The starting design is a 90-residue minibinder that lays its first two helices against a SnoaL-like domain-containing protein from Pseudomonadota.

Starting design: STNLTKEEGIDVARELQQHFLAVKGGPKYFGFILVFMNDLDQGGFTKKDAQEVMSILENSPVVKDVLANPRGRELFKLLKEFLEKRYANQ

Target: MPETLERKVERLEALRDIDTLIVDLSRAFDAGPSAQMLRPLFTEDAVFQIDRYGTLSGGETIAQGVAGNADQGFKWTLHYLVSPKVTLDPGHDRAAVDFMLWEVATSASGRAYWIGGRYVAEARKREGNWRFSALELRADLISHYPDGWREKPAALADA

Here is the predicted structure of the unmutated complex.
Amino acid sequence: MPETLERKVERLEALRDIDTLIVDLSRAFDAGPSAQMLRPLFTEDAVFQIDRYGTLSGGETIAQGVAGNADQGFKWTLHYLVSPKVTLDPGHDRAAVDFMLWEVATSASGRAYWIGGRYVAEARKREGNWRFSALELRADLISHYPDGWREKPAALADA
Amino acid sequence: STNLTKEEGIDVARELQQHFLAVKGGPKYFGFILVFMNDLDQGGFTKKDAQEVMSILENSPVVKDVLANPRGRELFKLLKEFLEKRYANQ
Repeated sequence: MPETLERKVERLEALRDIDTLIVDLSRAFDAGPSAQMLRPLFTEDAVFQIDRYGTLSGGETIAQGVAGNADQGFKWTLHYLVSPKVTLDPGHDRAAVDFMLWEVATSASGRAYWIGGRYVAEARKREGNWRFSALELRADLISHYPDGWREKPAALADA
Repeated sequence: STNLTKEEGIDVARELQQHFLAVKGGPKYFGFILVFMNDLDQGGFTKKDAQEVMSILENSPVVKDVLANPRGRELFKLLKEFLEKRYANQ
């Protein structure tokens, strides 16, 4: 059955809104991070899985856990969230969302990091707003600058 | 119950991270534990890093609530022993 103009417009709006959600995520991550900016980007029951290194369950826990990075983890970050692929369900209220990460960061101890990876996500439309219900970072690279991605990373403490 | 491998030490840290997340004020330590697990996993983790990790966790305002849970207390002990044994001679 051919897609109506109304449904095509709804689909294109959903795709743009999800692109905005991804932009808002990067801005929330880089704003400190900001729990206030993060919280509305996630459903109440959302799960954020960070490679093999952590799981945050629940939208409030995600906002608070990520925002805690400012004090004890990374004091400065820059996230490029790029190359999204979005697959909408027929109801236009759920989407599989895949995108790429390139990140540079400075830890609280002053170490510089390069982070490259893939986000595998699900978004849901609730009360007219798209929010992540699932977000998984699969890290391909977490490496120190200037060491780069060596076969065997060296300890920076020896410098 | 004996010497933990690097992978087992990371598994201990990951489960301990969940115990921090479960207590008030504990989510603040999520990123710290994540970074130290990555550094441990990727290499370049030193005795100084291990001492800093234990100092920050032991002195956190929330650690008593983590240790009030018997599993949290066991994981904390395991992590401390793992780091002490693994980095004793650096």

All structures here are models, and every verdict on binding is a prediction drawn from them, not a measurement.

On the binder's helix 1, R14, Q17 and Q18 hydrogen bond to the target backbone at R52, Y53 and T55, respectively. Helix 2 sets F30, L34 and V35 against a hydrophobic surface that includes the target's I50, Y53, L56 and F74. Farther along that helix, D39 and D41 form salt bridges with the target's R111 and R52. Each design below is made from the parent sequence, meaning the best so far, and compared with it.

What does I10->N + D39->M do to the starting design?

Computed binding goes down, and no reliable pose emerges. In the parent sequence, I10 on helix 1 only grazes the target's R52, whereas D39 pairs with the target's R111 and hydrogen bonds to its Y113 and H144. Methionine cannot replace that carboxylate, a likely cost, although either mutation could contribute.

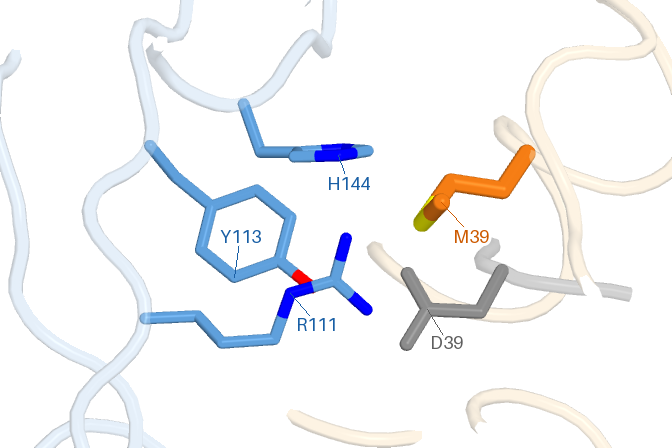
D39->M beside target R111, Y113 and H144, with the old side chain gray, the new one orange and target residues blue. The close-ups each come from a single predicted structure, whose polar contacts are dashed; the text counts only contacts that most of the models share.

How does E7->L + R14->K fare on helix 1?

It underperforms in silico. Both original residues engage the target's R52, E7 through a salt bridge and R14 through a hydrogen bond to its backbone. Leucine removes the negative charge, and the shorter lysine may reach less well, but the variant's placement is too uncertain to confirm either explanation.

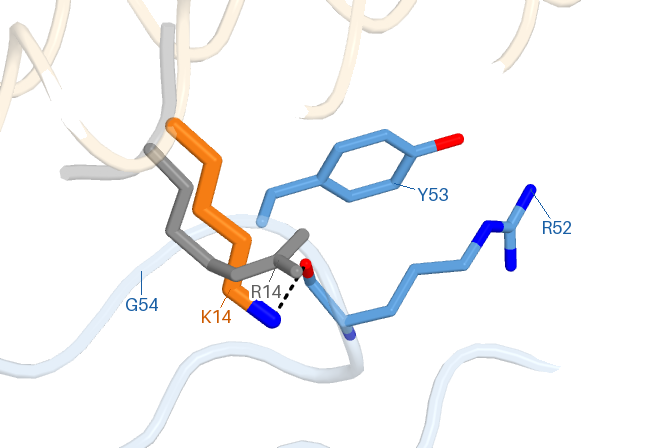
R14->K near target R52, Y53 and G54.

What happens with G31->P in helix 2?

The modelled interface deteriorates. Glycine lightly brushes the target's N69 and G73, while the proline variant has no dependable pose. Proline adds bulk and restricts the backbone, which this particular sequence may accommodate poorly, but the contacts do not settle the cause.

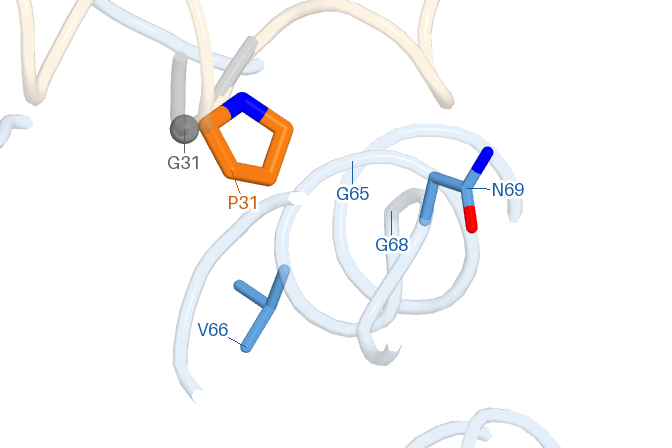
G31->P beside target G65, V66, G68 and N69.

How does G44->V + E52->Q compare with the parent sequence?

It outperforms it in silico, and both mutations are carried forward. The binder's loop residue G44 has no lasting contact, whereas valine rests against the target's H144. Binder position 52, in helix 3, stays out of the interface either way. The new packing is a plausible cause, though the pair is not separated.

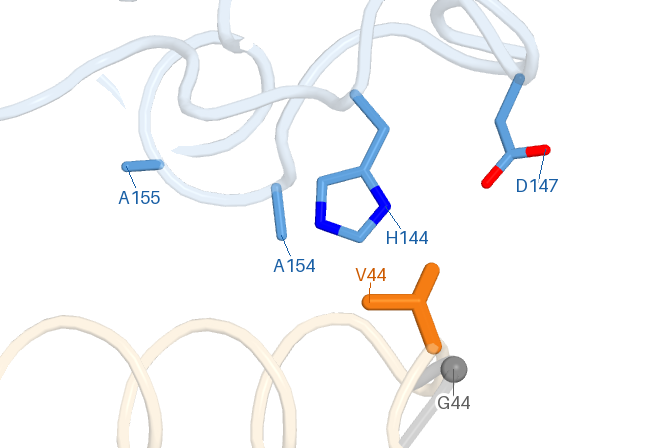
G44->V with target H144, D147, A154 and A155.

What is the effect of D39->T?

Computed binding goes down sharply, leaving no trustworthy pose. Threonine can hydrogen bond, but it is uncharged and cannot reproduce aspartate's salt bridge to the target's R111. Polarity alone appears insufficient here, and branching near the backbone may also suit helix 2 poorly.

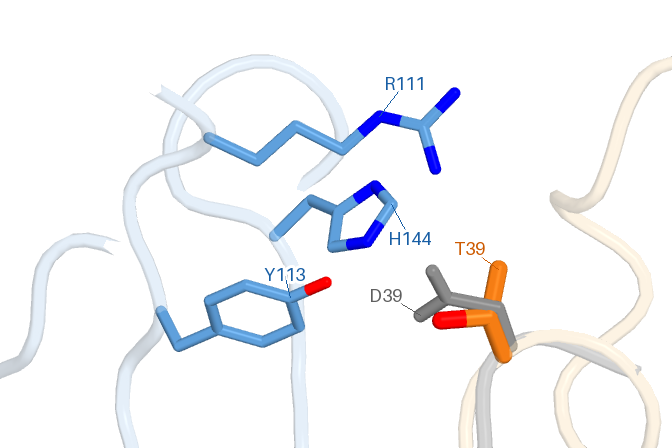
D39->T laid onto the parent sequence's pose, beside target R111, Y113 and H144.

What follows from D41->P + Q42->F, near the end of helix 2?

The modelled interface deteriorates greatly, and the binder cannot be placed with confidence. D41 forms a salt bridge with the target's R52 and both hydrogen bonds to and leans on its Y53, while Q42 only skims target Y53 and I142. Proline removes the acid and may distort the helix, though phenylalanine's bulk could share the blame.

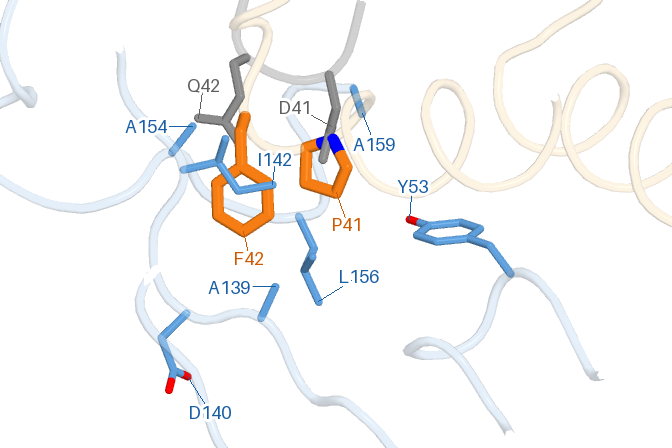
D41->P + Q42->F amid target residues including Y53, D140 and I142.

Which way does V44->M move the prediction?

Computed binding goes up, and M44 joins the parent sequence. Valine in this loop touches only the target's H144, whereas methionine also reaches its S143 and R150. Elsewhere, binder D39 settles against target Y113, and binder Q42 gains a hydrogen bond to target Y53. A longer, flexible side chain seems to cover this surface more fully.

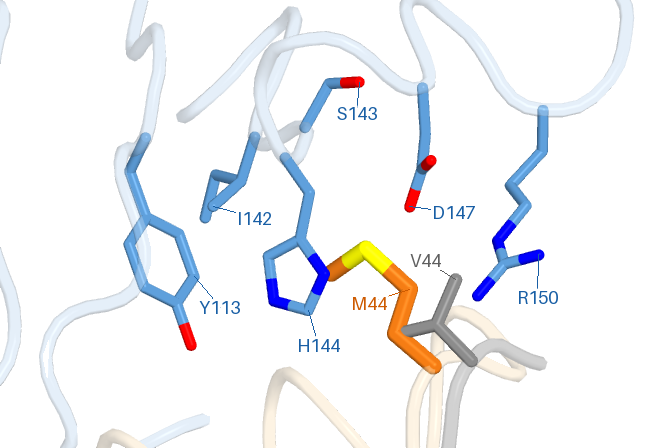
V44->M among target residues including S143, H144 and R150.

How does the design respond to Q17->A + L34->M?

It underperforms by a wide margin in silico. On helix 1, alanine loses glutamine's hydrogen bond to the backbone of target Y53. On helix 2, methionine keeps leucine's contact with Y53 but trades the target's I50 for F74. The salt bridge from binder K28 to target D71 also disappears, as does the bond from binder Q42 to Y53. Lost polar anchoring and shifted packing may both matter.

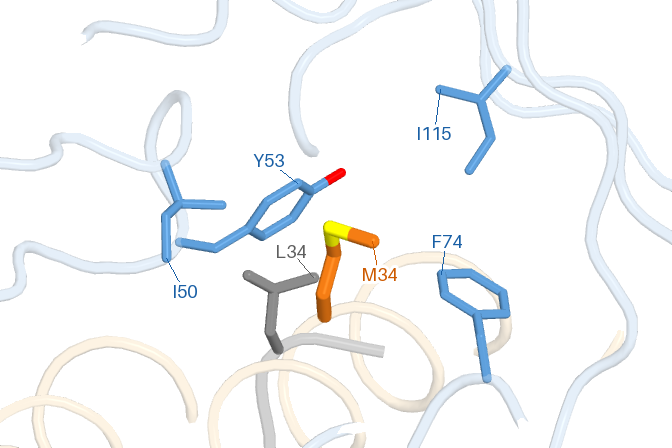
L34->M with target I50, Y53, F74 and I115.

What does an aromatic ring do in D39->F?

The mutation is predicted to diminish binding severely, with no credible pose. A ring could in principle lie against the target's Y113, but it supplies neither aspartate's hydrogen bond to that residue nor its salt bridge to target R111. Together with the methionine and threonine designs, this suggests that the site needs a negative charge.

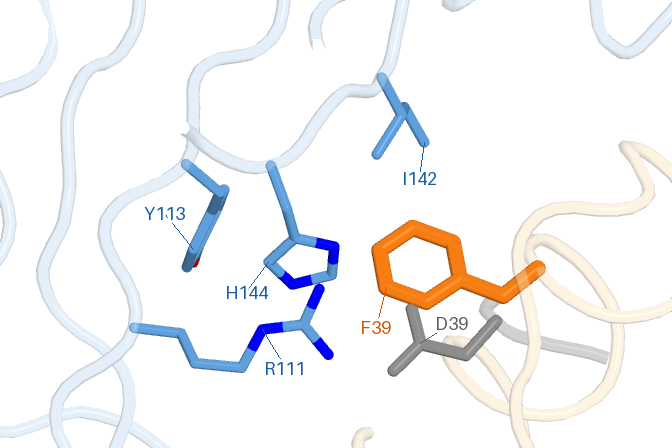
D39->F beside target R111, Y113, I142 and H144.

What comes of G31->P + F32->L?

The modelled interface improves, and both helix 2 mutations are kept. Glycine's backbone hydrogen bond to the target's N69 gives way to proline packing against its G68 and N69. Leucine retains phenylalanine's contact with target Q72 and adds a hydrogen bond between their backbones, while binder K28 stops packing against target D71. Since G31->P alone underperforms in the starting design, context seems important: leucine may offset or accommodate proline, but the parent sequence has also changed at positions 44 and 52.

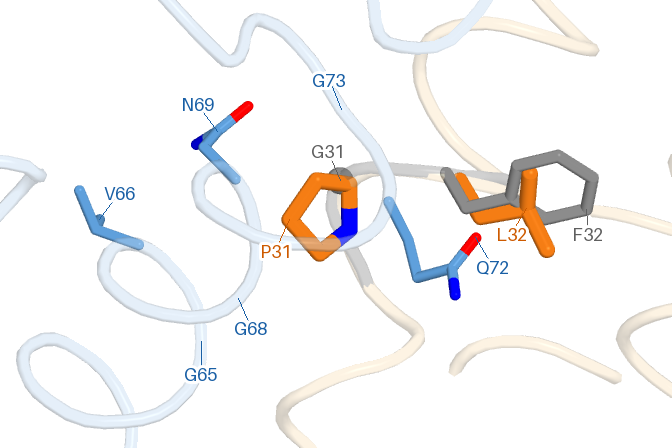
G31->P + F32->L alongside target residues including G68, N69 and Q72.

Where does L21->V + N38->I rank?

It is predicted to boost binding greatly and becomes the parent sequence. Valine on helix 1 touches the target's L56, as leucine does. Isoleucine on helix 2 keeps asparagine's contacts with target Y53 and I142 and adds F74. Binder P27, F30 and P31 also gain contacts, although K28 loses its salt bridge and D39 its packing against target Y113. Replacing a polar amide in hydrophobic surroundings probably helps, but valine's share is unknown.

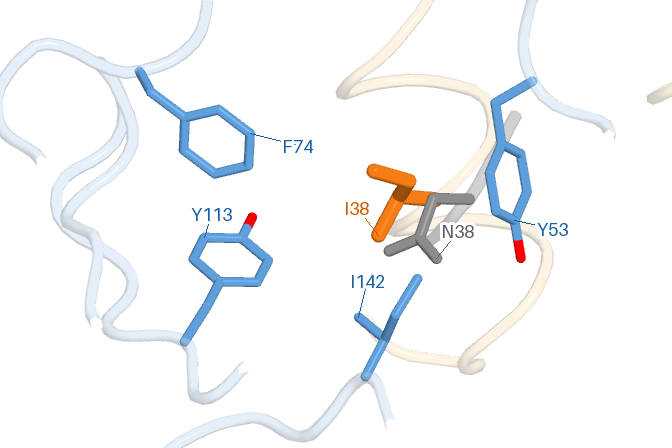
N38->I among target Y53, F74, Y113 and I142.

Does swapping isomers with I38->L matter?

Yes, computed binding goes down. Leucine meets the target's Y53, F74 and I142, just as isoleucine does, and even reaches its Y113. The contacts therefore do not explain the decline. Isoleucine's branching may simply fit better, and touching more residues need not mean fitting them well.

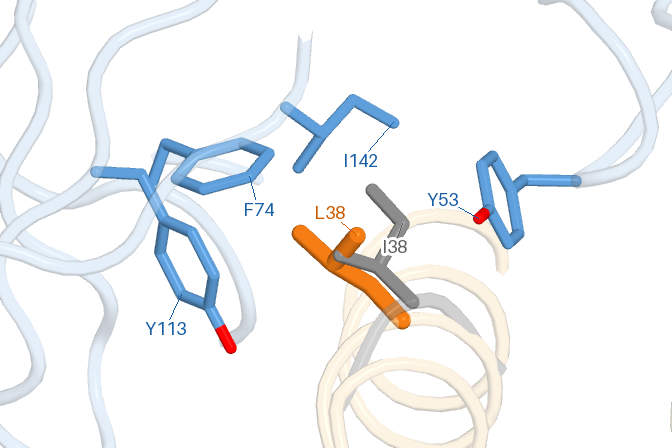
I38->L among target Y53, F74, Y113 and I142.

What do the larger side chains of Q17->Y + L34->W bring?

The modelled interface deteriorates markedly. Tyrosine gives up the hydrogen bond to the backbone of target Y53 and lies against target L56 instead. Tryptophan keeps leucine's partners and adds target F74. Binder R14 gains a contact, but V21, P27 and F30 lose theirs with the target's L56, Q64 and G54, respectively, suggesting that the big rings displace their neighbors.

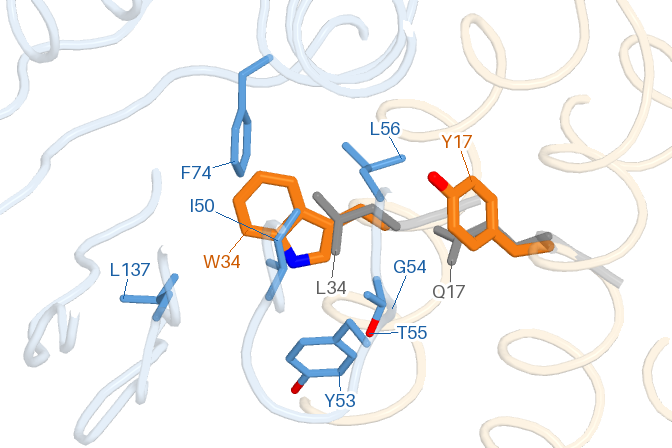
Q17->Y + L34->W with target residues including I50, Y53, L56 and F74.

How do the charge changes in R14->M + K28->E play out?

Computed binding goes down steeply, and the pose is unresolved. Methionine on helix 1 cannot make arginine's side-chain hydrogen bond to the backbone of target R52. K28 on helix 2 rests on target G68 and makes backbone hydrogen bonds with target N69, an arrangement that a reversed charge might disturb. Neither mutation is tested alone.

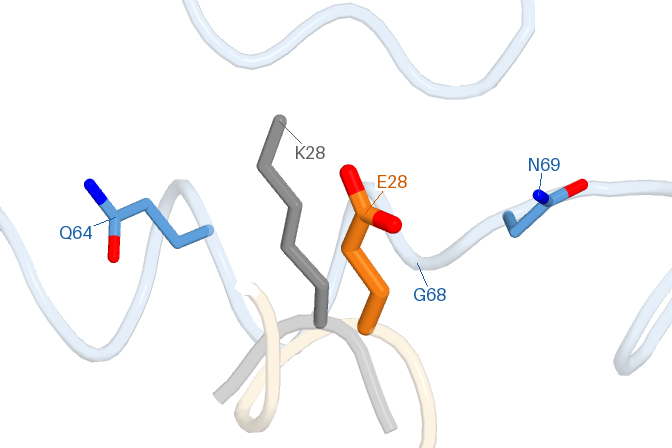
K28->E near target Q64, G68 and N69.

What does D49->E do in helix 3?

Predicted binding stays about the same, so the parent sequence keeps D49. Both acids form a salt bridge with the target's R111, whose flexible side chain can presumably adjust to either length.

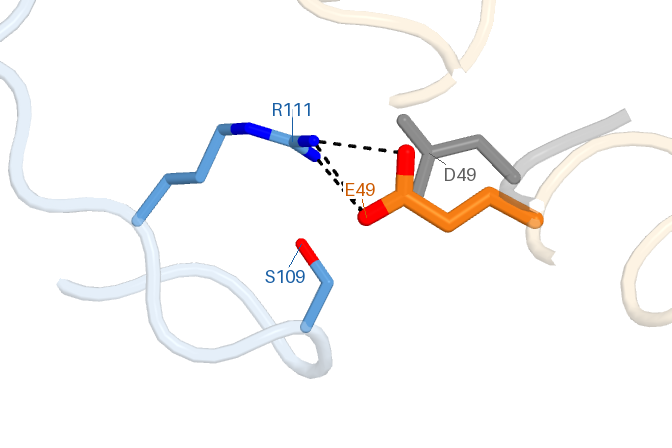
D49->E beside target S109 and R111.

What results from trimming a loop side chain with F45->A?

The design outperforms the parent sequence in silico, and A45 is retained. Neither residue makes a persistent target contact, and binder Q42 actually loses its packing against target I142. An indirect effect on the loop's shape is possible, but the contacts leave the gain unexplained.

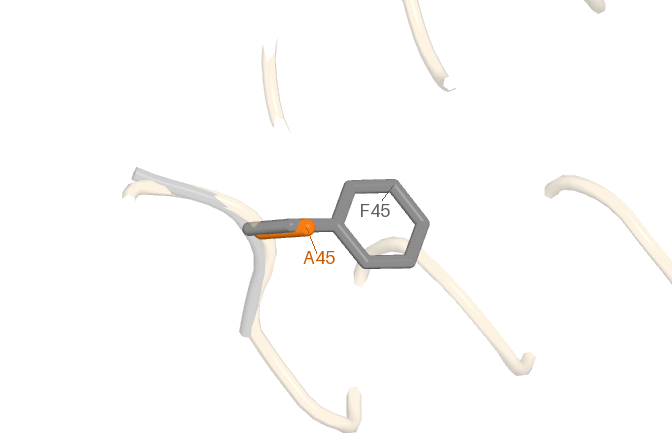
F45->A in the binder's loop, with no target residue near enough to draw.

How does M44->V + D49->E measure up?

Computed binding is essentially unchanged, and neither mutation is adopted. Valine preserves methionine's backbone hydrogen bond to target R111 and its contact with target H144, and also leans on R111. Glutamate keeps the salt bridge to R111 and adds a hydrogen bond to target S109. Losses may balance these gains: binder D39 no longer hydrogen bonds to H144, Q42 no longer rests on it, and binder I56 leaves target Q72.

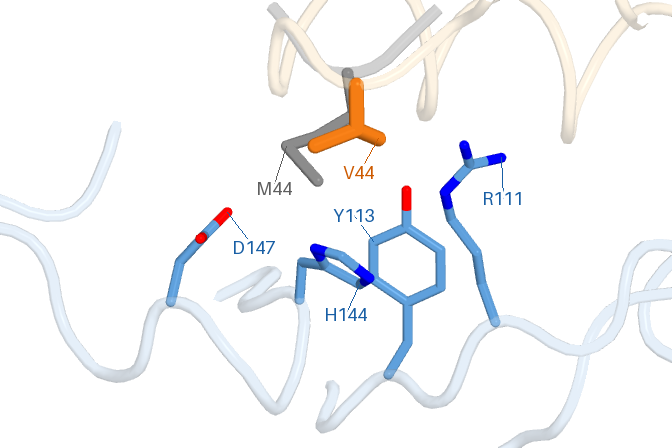
M44->V with target R111, Y113, H144 and D147.

The best design overall carries L21->V + G31->P + F32->L + N38->I + G44->M + F45->A + E52->Q. It far outperforms the starting design in silico, and its interface is modelled with confidence.

Final sequence: STNLTKEEGIDVARELQQHFVAVKGGPKYFPLILVFMIDLDQGMATKKDAQQVMSILENSPVVKDVLANPRGRELFKLLKEFLEKRYANQ

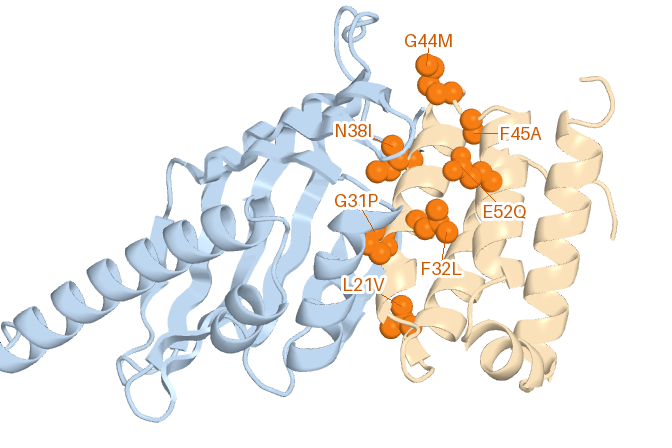
The final complex, with the target pale blue, the binder pale orange and side chains that differ from the start as orange spheres.

The predictions favor a binder whose helix 2 presents a closely fitted hydrophobic face to the target's I50, Y53, L56, F74 and I142. Binder F30, L34, V35, M37 and I38 supply it, with isoleucine preferred over leucine at 38. The binder's P31 and L32 suit the surface around target G68, N69 and Q72 as a pair. The loop does well with methionine, or in some contexts valine, at 44 against target H144, and with alanine at 45.

Around that face, the models favor specific polar partners. The clearest is binder D39 at the target's R111, Y113 and H144, while either acid serves at binder position 49. Evidence from paired mutations also supports keeping the binder's D41 for target R52 and Y53, and its R14 and Q17 as hydrogen bonders to the target backbone. The predictions argue against uncharged residues at 39, proline at 41 with phenylalanine at 42, methionine at 14 with an acid at 28, and large rings at 17 and 34 together.